Researcher: The target is a PadR family transcriptional regulator from Bacillaceae: MDRELLKGSIEILLLSLLVEGDCYGYEMTKKLRILSEDAYHMNEGTLYPALKRLENKECVTSYWSQQPDGTRRKYYSITETGHKLLSEKLKNWKQINELIDRTLGGLA

The starting nanobody, numbered sequentially along its chain, is: QLQLVESGGGLVQAGGSMRLSCAASGTGHISYYGWHRQAPGKQRELVAKIIWDVPLYDDSVKGRFTISRDNTKNTVYLQMNSLKVEDTAVYYCAARLNRPGSRAYWGQGTQVTVSS

Folding the sequences together gives this model.
Amino acid sequence: MDRELLKGSIEILLLSLLVEGDCYGYEMTKKLRILSEDAYHMNEGTLYPALKRLENKECVTSYWSQQPDGTRRKYYSITETGHKLLSEKLKNWKQINELIDRTLGGLA
Amino acid sequence: QLQLVESGGGLVQAGGSMRLSCAASGTGHISYYGWHRQAPGKQRELVAKIIWDVPLYDDSVKGRFTISRDNTKNTVYLQMNSLKVEDTAVYYCAARLNRPGSRAYWGQGTQVTVSS
């Protein structure tokens, strides 16, 4: 996967996972690895700074949840602001894809 | 809690059109609606979803189906045009409340049968 292209999409990827349900950090990286057919392995040095940026934008919140074994995991939840940001980014990606299609000779 | 009730299903000939509705009742803001379908002997599959105001479609229905929502009625719609026999399935509405720890809620389903 192209790292520079992925940097522009990190927030979209994380928010899109959280639309489907609240997740903790390892769960998000595992889902991305599975969904990409093992082509993308997001490390903690990428994941947690991105989650922090989203939290600072009020696009996600976090909470602690106790596991059956008595340990605690930090879950992330998408907010209303996060849903709006995701929708704006998806519209932008659609516009870019349509432009690329037109420059390559148009839609079939 | 959230309750979802689908309506609008039935029998239609191939090439025809049908509109499904799903009314949500309960408290809370809904940021996500989805339509899923399950054909006999198959797993339930996503057909369309709407995230805030952005619709997304499975490739098998692009250009034929349109998802939309009316936030004043807490209702999501699925307009189905150019129906094919392979669209025959039970169609389920899904929604999530916009709050931490929220689970997906599902309707009871509505049968859509497309005859040749």

Modeller: All structures and binding effects here are predictions from computer-generated interfaces, not measurements.

Researcher: With the starting design as our template, what does Y32M in CDR1 do?

Modeller: It is predicted to weaken binding. The binder's Y32 rests against target V19, whereas the methionine variant has no reliable placement. A flexible chain may fit this hydrophobic spot less well than a more rigid one.

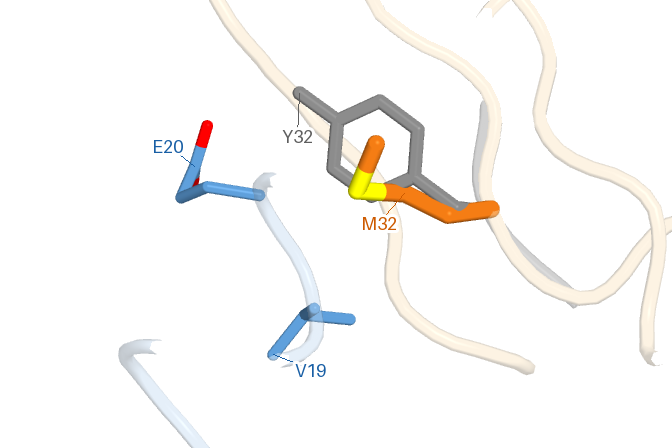
Y32M beside target V19 and E20, with the old side chain gray, the new one orange and target residues blue. Dashes in these pictures mark polar contacts in a single prediction; the discussion ignores those that don't recur across predictions.

Researcher: What about P100S in CDR3?

Modeller: Predicted affinity falls. Proline lies against Y63 and S77 on the target's strands, and with serine the binding position becomes uncertain. Serine offers less nonpolar surface and frees the backbone, either of which could matter.

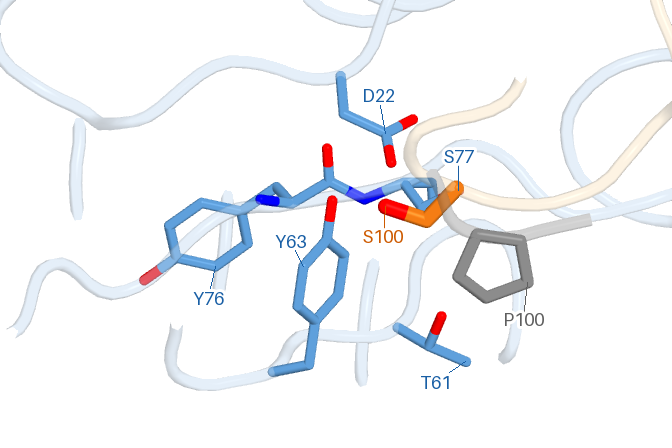
P100S laid onto the template's pose, with target D22, T61, Y63, Y76 and S77.

Researcher: And next door, R99T?

Modeller: Predicted binding is essentially unchanged. Arginine and threonine both only graze target S77, suggesting that the long, charged side chain contributes little. The template keeps R99.

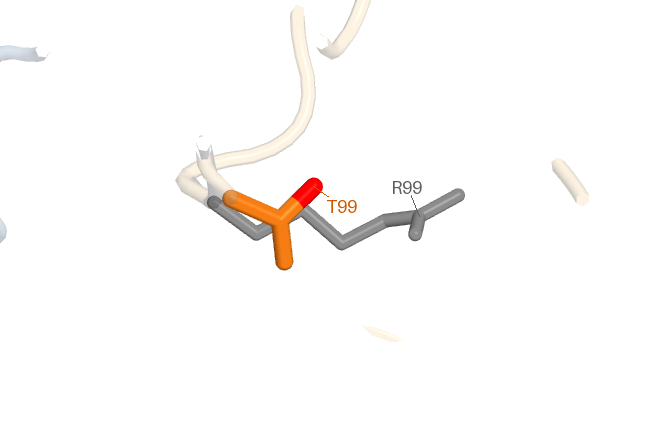
R99T, with no target residue close enough to be drawn.

Researcher: How does W52G in CDR2 fare?

Modeller: The predicted effect is negative. Tryptophan covers E80 and K84 on a target helix, while the glycine variant cannot be placed with confidence. The broad ring probably uses the carbon stretches of those charged side chains as a packing surface.

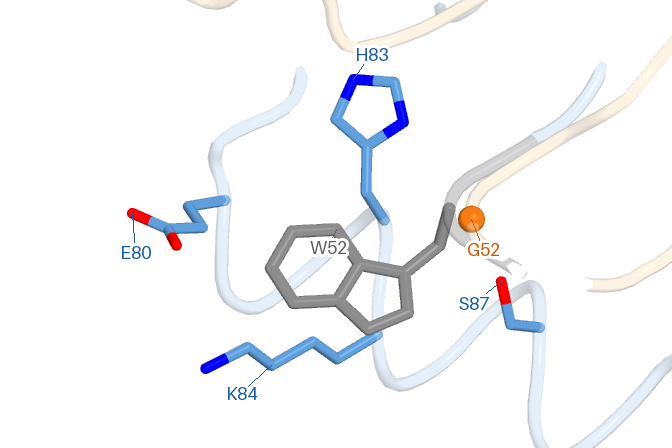
W52G with target E80, H83, K84 and S87.

Researcher: Back in CDR1, what happens with S31I?

Modeller: This change is predicted to be harmful. Serine sits against target H83, and no dependable arrangement emerges with isoleucine. A bulkier side chain without a hydroxyl may be a poor neighbour for the histidine.

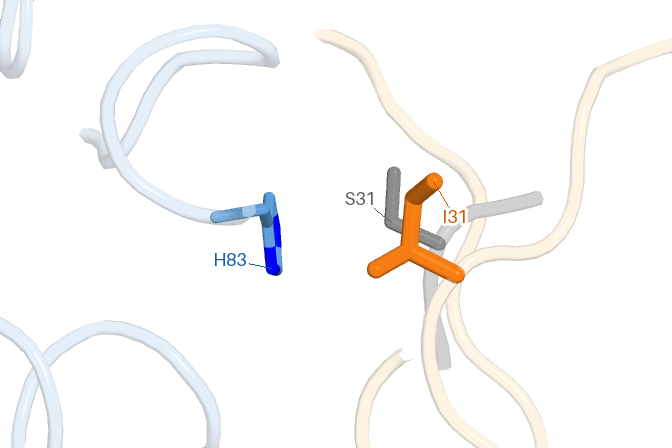
S31I beside target H83.

Researcher: What does N98R do in CDR3?

Modeller: Predicted binding is reduced. Asparagine contacts target E80, and although arginine could in principle pair with that glutamate, the variant has no well-defined binding position. Fit may count for more than opposite charge here.

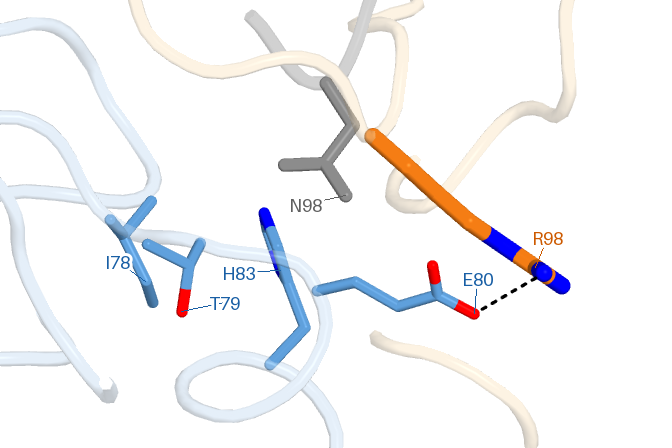
N98R with target I78, T79, E80 and H83.

Researcher: And R96K, in the same loop?

Modeller: It is predicted to weaken binding. Arginine hydrogen-bonds to the backbone of target V19 and leans on E20; the lysine variant's contacts are uncertain. Since both are positive, the position probably depends on arginine's reach or its flat group of hydrogen-bond donors.

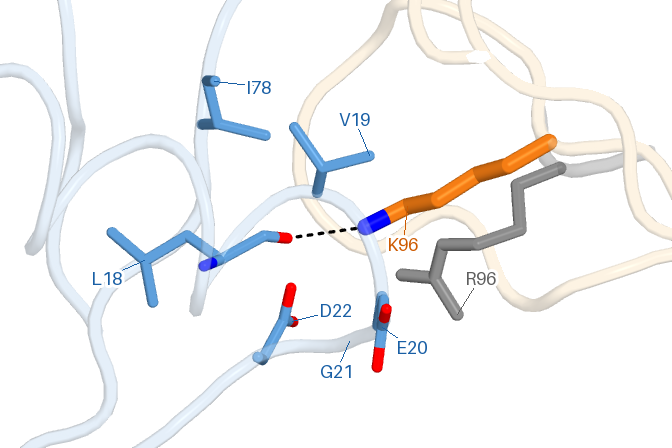
R96K with target L18, V19, E20, G21, D22 and I78.

Researcher: What comes of P100R?

Modeller: Predicted affinity falls. The template's proline meets target Y63 and S77, but arginine yields no convincing complex. With both a small and a large replacement doing worse, I infer that the ring itself matters, as a compact surface or as a restraint on CDR3.

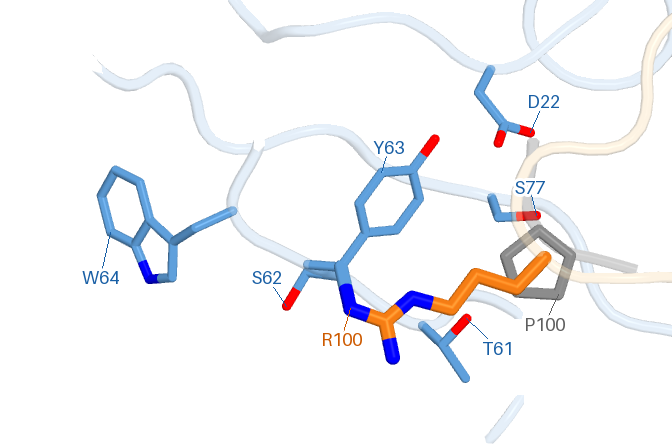
P100R with target D22, T61, Y63 and S77 among its neighbours.

Researcher: How about I51T in CDR2?

Modeller: The predicted effect is negative. Isoleucine touches both V19 and L86, a hydrophobic pair on the target's helices, and the threonine variant's placement is unreliable. Threonine is shorter and brings a hydroxyl, which likely suits that patch poorly.

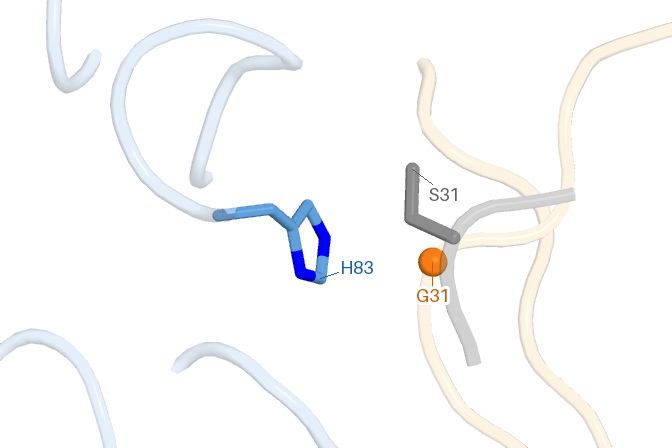
S31G beside target H83.

Researcher: What about S31G in CDR1, the step that comes just before I51T?

Modeller: Predicted binding is reduced. Glycine removes the side chain that meets target H83, and the complex is left poorly defined. Taken with S31I, this suggests a preference for a small polar side chain, though added loop flexibility could also contribute. Neither S31G nor I51T is carried forward, so the template is still the starting design.

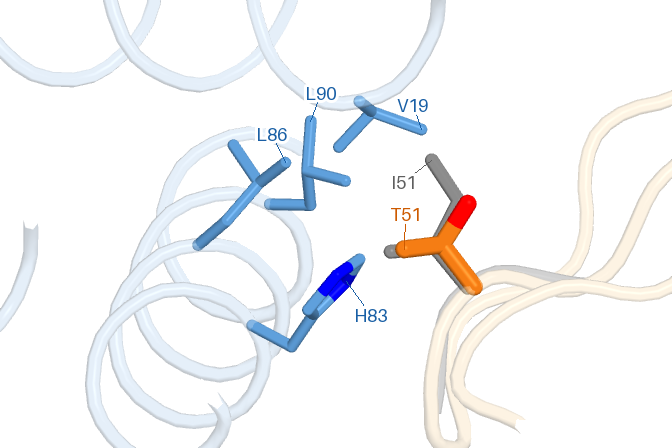
I51T laid onto the template's pose, with target V19, H83, L86 and L90.

Researcher: What does V54Y in CDR2 do?

Modeller: Predicted affinity rises sharply. Tyrosine lies against the same target residues as valine did, S87, L90 and K91, and the neighbouring binder residue D53 gains a hydrogen bond to S87. The larger ring plausibly covers this stretch of helix more fully and helps seat the loop. V54Y joins the template.

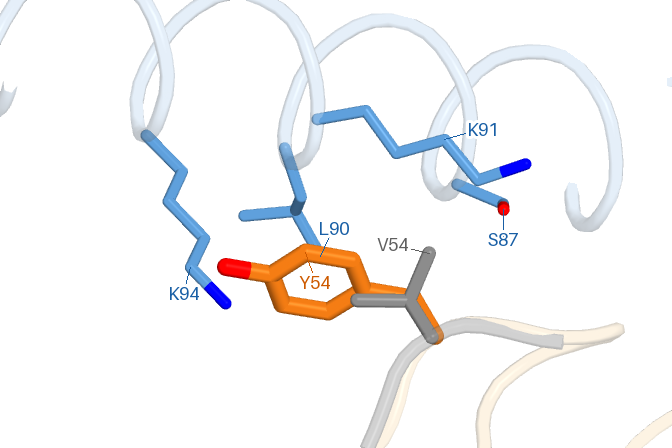
V54Y with target S87, L90, K91 and K94.

Researcher: On that template, what is the effect of Y32V?

Modeller: It is predicted to strengthen binding. Valine keeps tyrosine's contact with target V19 and adds one with H83. Elsewhere in the binder, S31 gains a hydrogen bond to target H83, and R96 gains one to the backbone of target E20 while losing a salt bridge with D22.

A compact, branched side chain may let the loops settle closer in a way that flexible methionine does not. However, Y32M was made before V54Y, so the two replacements are not strictly comparable. Y32V is carried forward.

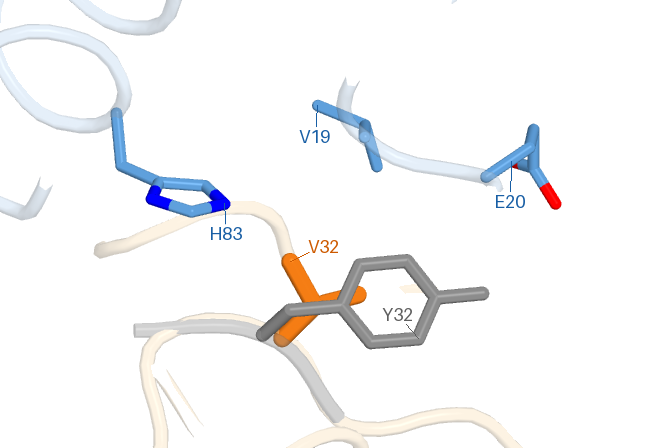
Y32V with target V19, E20 and H83.

Researcher: How does W52H compare with this template?

Modeller: Predicted binding is greatly reduced. Tryptophan spans target E80 and K84, whereas histidine leaves the binder without a trustworthy position. Neither glycine nor a smaller, more polar ring substitutes for it, which points to a need for tryptophan's broad surface.

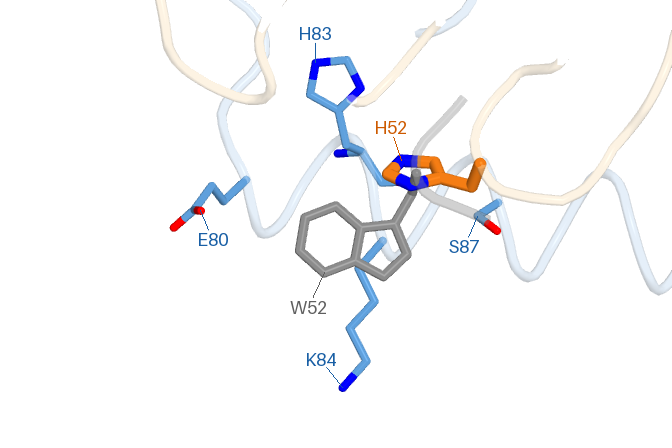
W52H with target E80, H83, K84 and S87.

Researcher: And I51P, beside it?

Modeller: The change is predicted to be very harmful. Isoleucine bridges target V19 and L86, and the proline variant gives no clear picture of its contacts. Like threonine, proline probably fills that hydrophobic space poorly. It also removes a backbone hydrogen-bond donor and may distort CDR2.

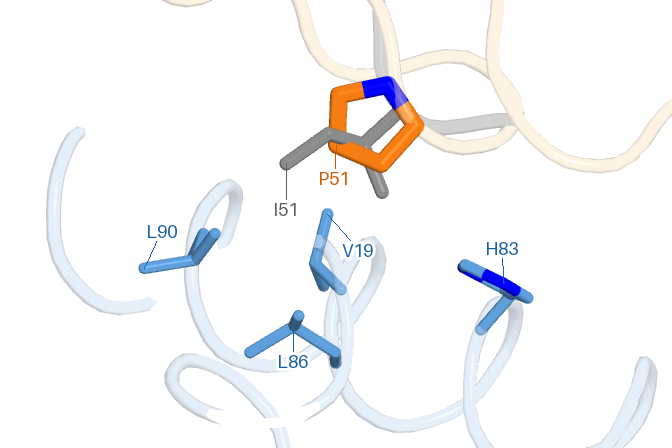
I51P with target V19, H83, L86 and L90.

Researcher: What happens with Y54Q?

Modeller: Predicted affinity falls steeply. Yet glutamine retains the contacts with target S87, L90 and K91 and also reaches K94, while the backbones of binder Q54 and I51 both gain hydrogen bonds to S87. These contacts do not explain the outcome. Since valine and glutamine each trail tyrosine, its aromatic face may supply something that extra polar contacts cannot replace. The template keeps Y54.

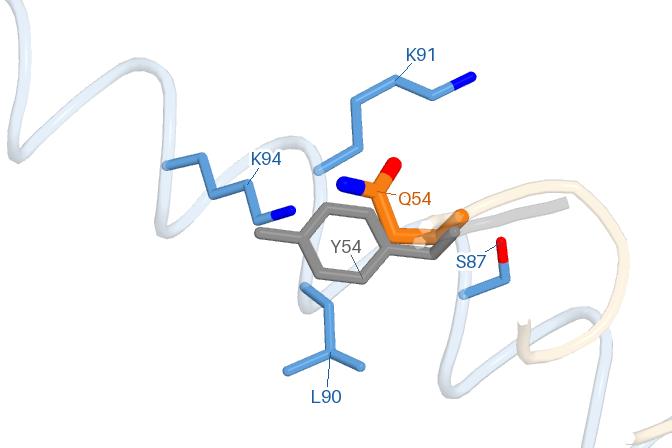
Y54Q with target S87, L90, K91 and K94.

Researcher: What about H29S in CDR1?

Modeller: Predicted binding is improved. H29 lies against target E80 in the starting design but has no consistent target contact in the current template, and serine only brushes E80. The contacts offer no clear reason for the gain, though an effect on loop shape is possible. H29S enters the template.

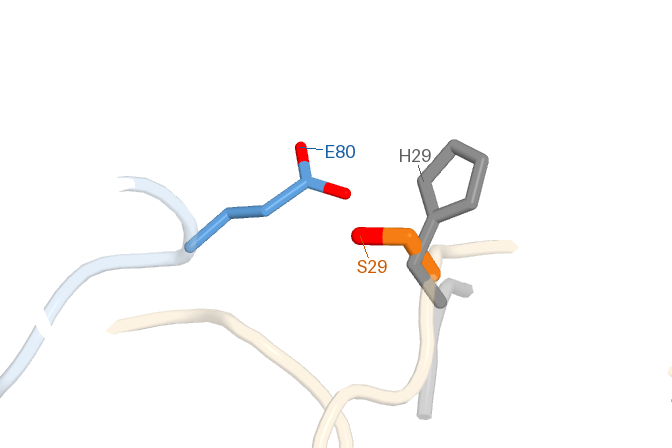
H29S beside target E80.

Researcher: Which design comes out best overall?

Modeller: The one carrying H29S+Y32V+V54Y, which has a confidently modelled interface and is predicted to bind far better than the start: QLQLVESGGGLVQAGGSMRLSCAASGTGSISVYGWHRQAPGKQRELVAKIIWDYPLYDDSVKGRFTISRDNTKNTVYLQMNSLKVEDTAVYYCAARLNRPGSRAYWGQGTQVTVSS

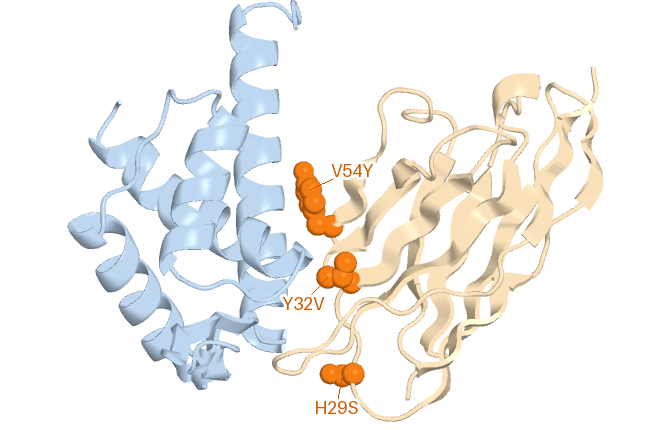
The whole final complex, with the target pale blue, the binder pale orange and the side chains that differ from the start as orange spheres.

Researcher: So what does this target want from a binder?

Modeller: The predictions favor hydrophobic and aromatic coverage of the target's helices by CDR2. That means isoleucine at binder position 51 against target V19 and L86, tryptophan at 52 across E80 and K84, and tyrosine at 54 along S87, L90 and K91. In CDR1 they favor compact side chains: serine at 29, serine at 31 to hydrogen-bond with target H83, and valine at 32 against V19 and H83.

In CDR3, the preferred residues are R96, which hydrogen-bonds to the backbone of target E20, N98 against target E80, and P100 against target Y63 and S77. Position 99 tolerates threonine. The modelled interface also has salt bridges from binder K49 to target E20 and from binder D53 to target K91, plus a backbone hydrogen bond from binder G101 to target D22, although no step tests those binder residues.

The predictions argue against shrinking W52, putting threonine or proline at 51, trading Y54 for glutamine, or replacing P100. They also disfavor isoleucine or glycine at 31 and, in the starting design, methionine at 32. Charge alone looks like a poor guide, since both lysine at 96 and arginine at 98 lower predicted affinity despite the acidic target residues nearby.